Side-chain changes in a minibinder against a fucose-specific lectin

The binder covered a patch of strands and adjoining loops on a fucose-specific lectin from Pleosporales, where nonpolar side chains lay among amides, threonines and arginines.

Target sequence: MKFTLPLLLTGLLTSLTTAIALPRGSSSAAIQIPGKSELRVYYQNGQNFIFEANVGPPTSAPSATRNIFTGVTRTNTPLAAVTWLETDPANPEIRVYYVTPRNTLAELAFIKGQWKVGADIGFAVQPDSDALYALRVGTTIIVGYSNADGNLAEAYYSTGTPVWQTYTL

Starting design, a 73-residue minibinder: VDEDFDEEFTREQIENLIEGLRMYVNGEGKGAFTDKLIKIYFKFVFKDRYGEDVDVDDVTLDDIRDVLEELDQ

Folding the sequences together gives this model.
């Protein structure tokens, strides 16, 4: 005798999965891994840590999340990210930009498969500003922000000039 | 709220939490640290240093200062 009453319990179990909860007013940033249909999403959690969500193909559920920075960040820090290939196509370079509790620009770096505290950029950011963007143009990294005077500015770093500099737009 | 933080932190991550505690006791980082957030940071540092869990509701500013003073030796 066949039992054809199979699956009522299966549906209940799938409803127990949880989404990534974000603090009210928090920011996020994302990059596409160069040459792949893969995303990395960066966000701040309730302890002000910076997390990375690994999303394979677009529309996929995250395959992993991990804490990439257990450190001091401004609550509701803006986030921006850039990525490029350097020498290892399996390990792209990634930079994540954020604002410290002292209202200064800061950087996390993914280099050779490891997250590290990046450069101490240190330029003053307008208090409570959420304006932040980042791009790599050629070999120059550009980080846009609102400076202490409330004007749009860009911090930049070029391979030939290994010192962060800034200018007002 | 105490999230699901069973993870072991690296030495660098612990040093970052200690810096957060130092900023807090020195009055730095306006608005970045609630009392609740700092007590959670202290719980992680205390667990790393002494191997013991603390109840965040029982943590005082003097407890934080005492541990920071010991860490600076």

All structures and outcomes here were computed, not measured, by predicting complexes and comparing how their interfaces scored.

Initially, the binder's first helix ran across target F49, T70, G71, P101 and R102, the following loop met target N48, V72, T75 and P101, and the second helix covered target Q47 to F49. Each step made several binder substitutions in the template, meaning the best design so far.

Step 1 changed F to T at position 5, L to S at position 37 and Y to Q at position 41. The predicted loss was large. F5, in the opening loop, and L37 and Y41, in the second helix, had all contacted the target stretch from Q47 to F49. The variant could not be placed reliably, so lost nonpolar cover was only a possible cause.

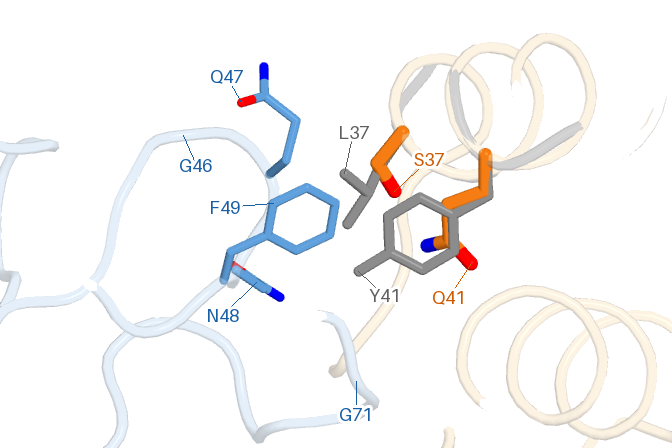
Y to Q at position 41 and L to S at position 37 are overlaid on the earlier pose, with old side chains gray, new ones orange, and target residues including Q47, N48 and F49 blue. Here and below, any dashes link polar atoms that lie close in one sampled model; the description keeps to bonds found in a majority of the models.

Step 2 tried F to Y at position 9, M to D at position 23 and I to V at position 40. This was a far poorer predicted binder. F9 had rested against target F49 and T70, and M23 against target P101 and R102, while I40 only grazed target Q47. No dependable pose emerged, but the added hydroxyl and charge may have suited those packing sites badly.

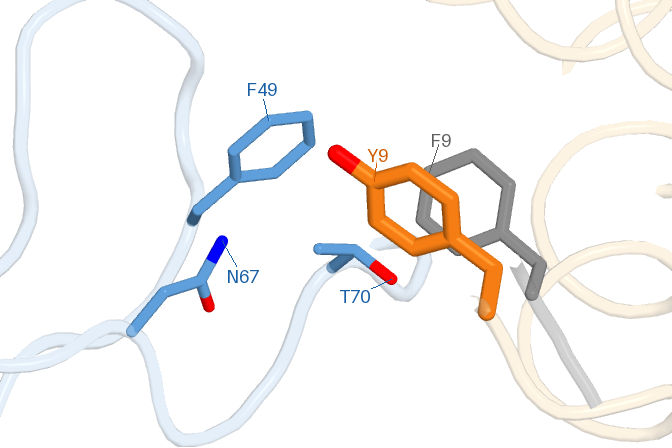
F to Y at position 9 is shown beside target F49, N67 and T70.

Step 3 combined F to M at position 9, G to F at position 20 and E to Q at position 28. By the model, binding became much less likely, and the placement was uncertain. G20 had lain near target V72, perhaps with little room for a ring, and neutral glutamine could not reproduce the salt bridge from E28 to target R102.

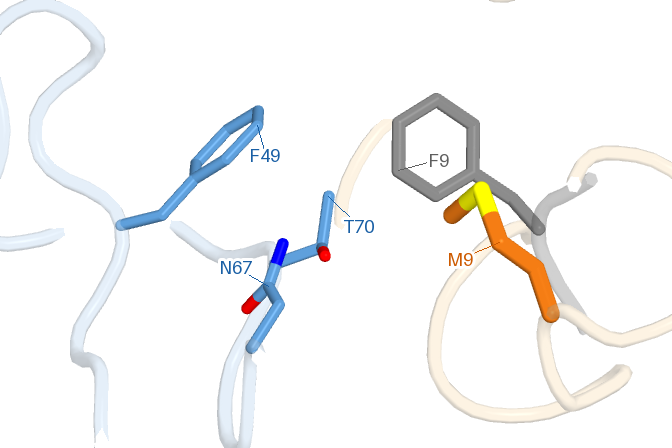
F to M at position 9 is overlaid on the earlier pose near target F49, N67 and T70.

Step 4 changed E to Q at position 7, E to R at position 12 and E to Q at position 19. It was far inferior by the score and lacked a trustworthy pose. E7 and E12 had hardly reached the target, whereas E19, in the first helix, had formed a salt bridge with target R102. Losing that pair, or so much negative charge overall, could have been responsible.

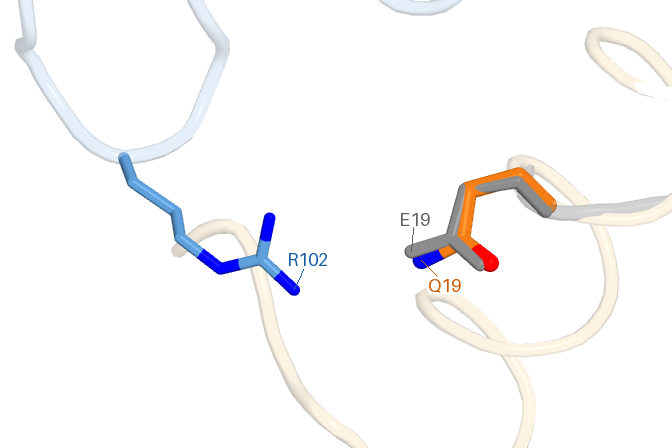
E to Q at position 19 is overlaid on the earlier pose beside target R102.

Step 5 altered the loop between the helices, with G to V at position 29, A to H at position 32 and F to Y at position 33. The result was a predicted gain, and it became the template. V29 leaned on target P101, which glycine had only brushed. H32 kept a backbone hydrogen bond to target T75, lost one to target N48, and added packing against target R74 and a bond to the backbone of target P101. Y33 gave up target P101 but stayed on target V72, hydrogen bonding to target N48 and the backbone of target T73. Polar rings plausibly suited this site because they can both pack and bond, although no substitution was tested alone.

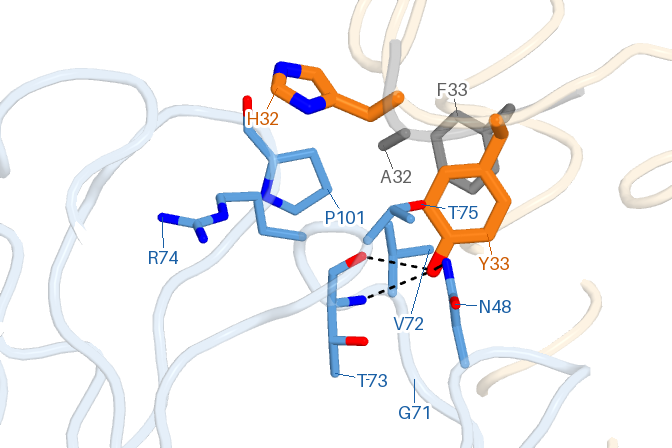
A to H at position 32 and F to Y at position 33 are shown with target N48, V72 to T75, and P101.

Step 6 changed K to E at position 30 and Y to Q at position 41. The pair was expected to help greatly and was carried forward. Loop position 30 had no lasting target contact before or after. Q41 preserved tyrosine's contact with target F49 and its hydrogen bond to the backbone of target Q47, and added one to that residue's side chain. Elsewhere, H32 regained its bond to target N48 while Y33 lost its own. Amide pairing was an attractive explanation, though the charge reversal may have contributed. Q41 had also appeared in step 1, suggesting that its companions caused that loss.

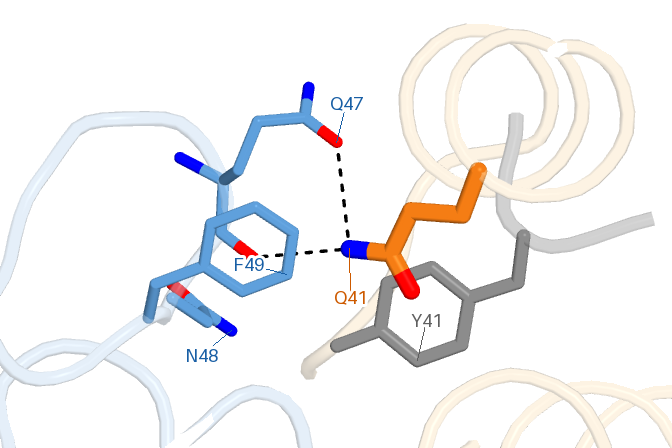
Y to Q at position 41 is shown with target Q47, N48 and F49.

Step 7 made Q to S at position 13 and N to D at position 16, in the first helix. A large predicted loss followed, with no credible placement. Q13 had hydrogen bonded to target N67 and T70, and N16 had lain against target T70 and G71. Serine was perhaps too short, and aspartate may have been costly to shield from water.

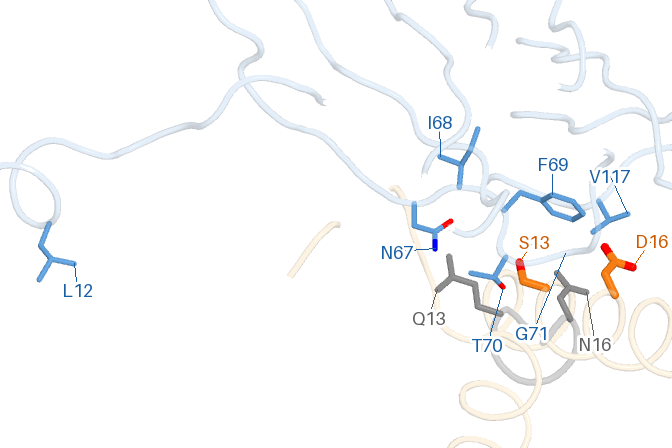
Q to S at position 13 and N to D at position 16 are shown along target N67 to G71.

Step 8 changed F to Y at position 5 and F to N at position 9. The variant was much less likely to bind, by the model, and its pose was unresolved. F5 had no persistent contact in this template, but F9 sat on target T70, making the loss of that ring the likelier cause.

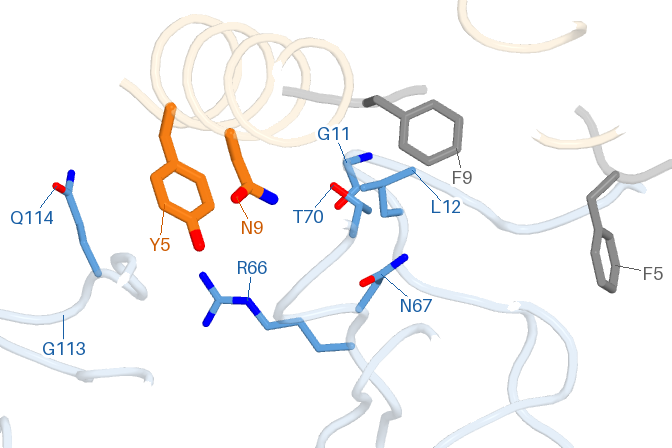
F to N at position 9 and F to Y at position 5 are overlaid on the earlier pose near target R66, N67 and T70.

Step 9 tried V to I at position 29, Y to L at position 33 and L to I at position 37. These were expected to hurt badly. The binder shifted, I29 lost target V72, and I37 moved from target Q47 to N48. L33, lacking a hydroxyl, made no bond to target T73 and only glancing contacts. H32 and Q41 also lost hydrogen bonds, suggesting that these neighbouring contacts depended on one another.

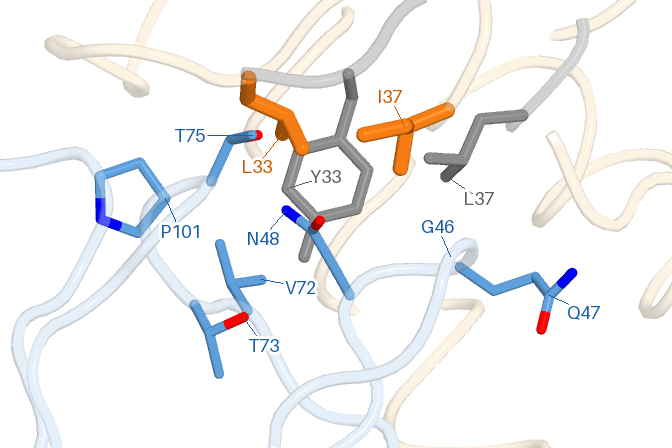
Y to L at position 33 and L to I at position 37 are shown with target Q47, N48, V72 and T73.

Step 10 changed V to Q at position 1, H to Y at position 32 and Y to I at position 33. The score put it far below the template, without a reliable pose. V1 had touched target Q47. Tyrosine may have been too bulky for histidine's place by target R74 and P101, and isoleucine could not supply the hydroxyl bond to target T73.

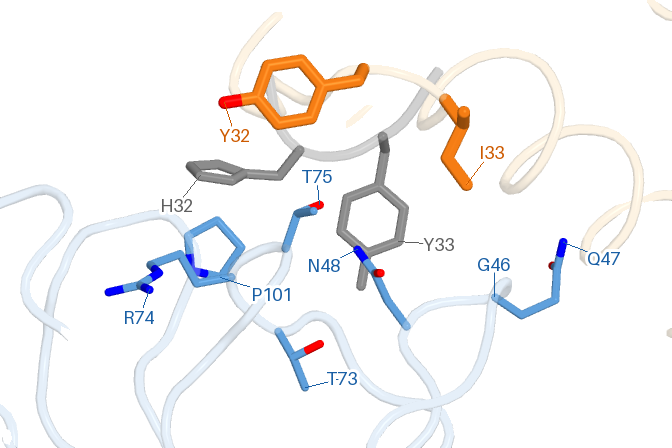
H to Y at position 32 and Y to I at position 33 are overlaid on the earlier pose near target N48, T73 to T75, and P101.

Step 11 changed E to D at position 12, I to V at position 40 and K to R at position 43. This better predicted binder became the template. V40 lay against target Q47 as isoleucine had, and the helical residues D12 and R43 held no steady contact. The contacts did not explain the gain.

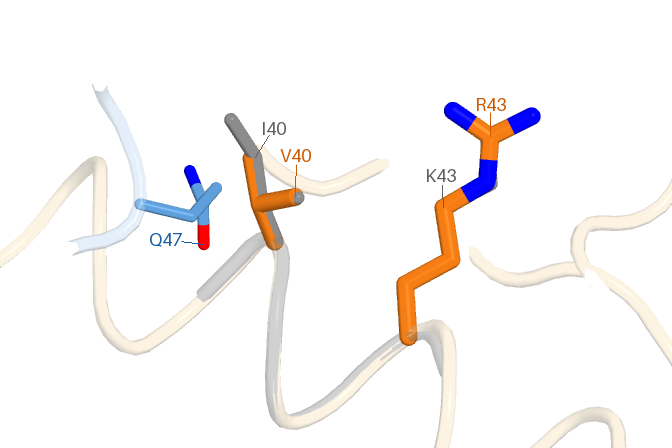
I to V at position 40 and K to R at position 43 are shown with target Q47.

Step 12 introduced N to K at position 16, L to E at position 17 and Q to K at position 41. The predicted loss was severe, and the placement doubtful. L17 had covered target F49 and T70, probably a poor setting for a charge. Lysine also could not both donate and accept hydrogen bonds near target Q47 as an amide can.

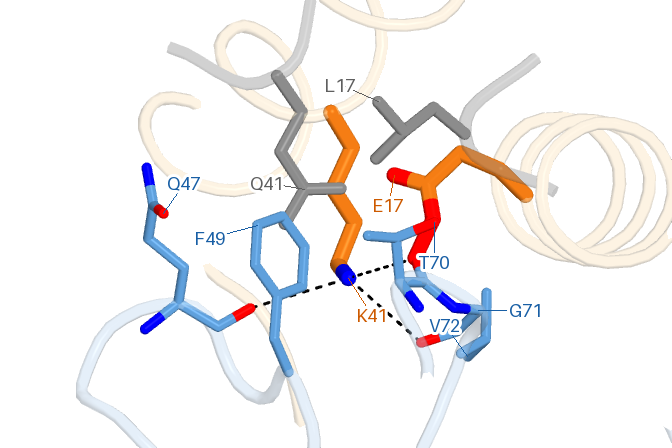
Q to K at position 41 and L to E at position 17 are shown with target Q47, F49 and T70.

Step 13 made N to V at position 16, L to V at position 17 and V to T at position 29. It proved far inferior by the score. Both new valines kept target T70, but V16 lost target G71 and V17 lost target F49. T29 only skimmed target V72 and P101. Reach and nonpolar character both appeared to matter.

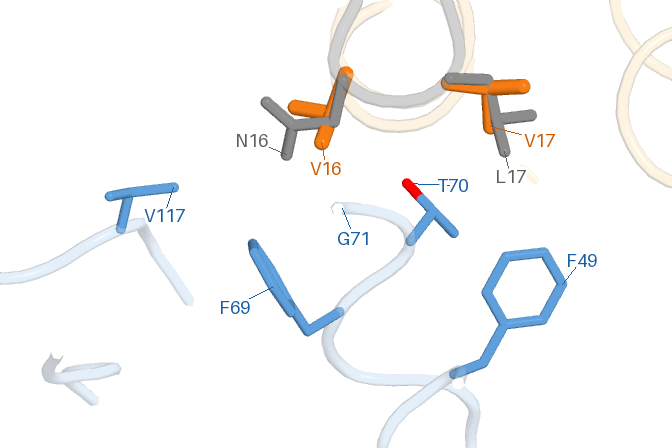
N to V at position 16 and L to V at position 17 are shown with target F49, T70 and G71.

Step 14 changed H to A at position 32, Y to F at position 33 and L to Q at position 37. It gave a much poorer predicted binder. A32 retained only target P101 and F33 only target V72, while Q37 traded packing on target Q47 for a bond to the backbone of target G46. That bond apparently did not repay the loop's lost hydrogen bonds.

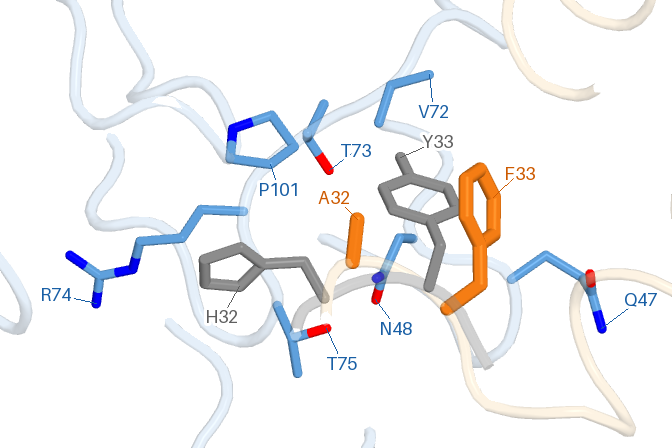
H to A at position 32 and Y to F at position 33 are shown with target N48, V72 to T75, and P101.

Step 15 combined Q to S at position 13, L to K at position 17 and E to D at position 28. The model made binding far less likely. The binder moved, S13 lost glutamine's hydrogen bonds, and K17 bonded to target T70 but left target F49. Position 28 remained peripheral. New salt bridges from binder D6 and E8 to target K116 seemingly could not offset the disturbed first helix.

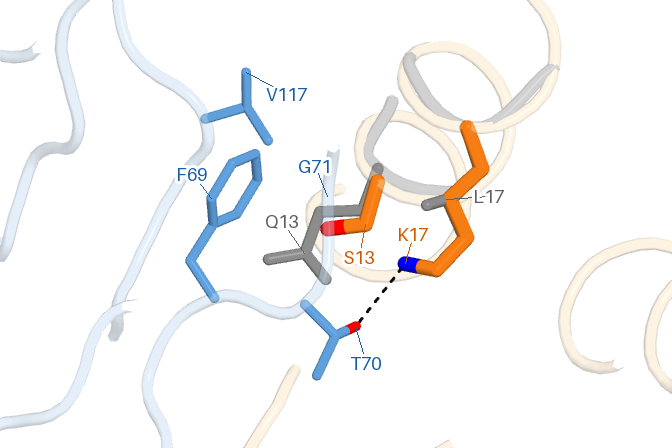
L to K at position 17 and Q to S at position 13 are shown near target F69, T70, G71 and V117, with the old binder overlaid on the new pose.

The best design came from step 11, also carried the substitutions of steps 5 and 6, and was far superior to the start by the score, with a confidently modelled interface.

Final sequence: VDEDFDEEFTRDQIENLIEGLRMYVNGEVEGHYTDKLIKVQFRFVFKDRYGEDVDVDDVTLDDIRDVLEELDQ

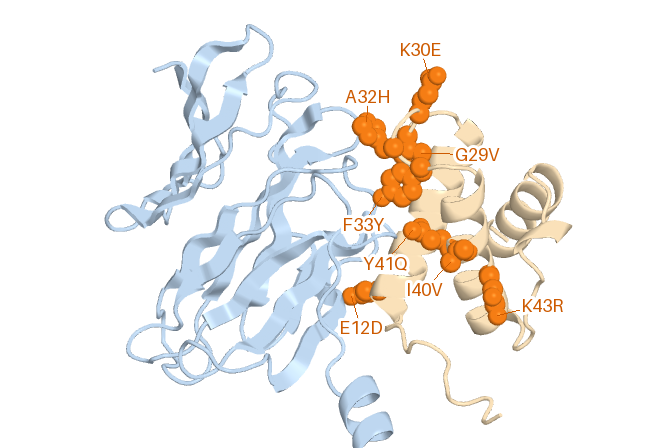
The final complex is shown with the target pale blue, the binder pale orange, and side chains that differ from the start as orange spheres.

Overall, the predictions favored nonpolar cover for target F49 and T70, supplied by binder F9 and L17, with F44 also on target F49. They favored neutral amides at binder positions 13 and 16 along target N67 to G71, and at position 41 beside target Q47, where binder L37 and V40 also packed. In the binder's central loop they preferred V29 against target V72 and P101, and the polar rings H32 and Y33 against target N48 and V72 to T75. Because substitutions came in groups, these preferences were inferences. On that basis, the things to avoid were charges at binder positions 16, 17, 23 and 41, shorter side chains at 13 and 17, and loss of the rings at 9, 32 and 33.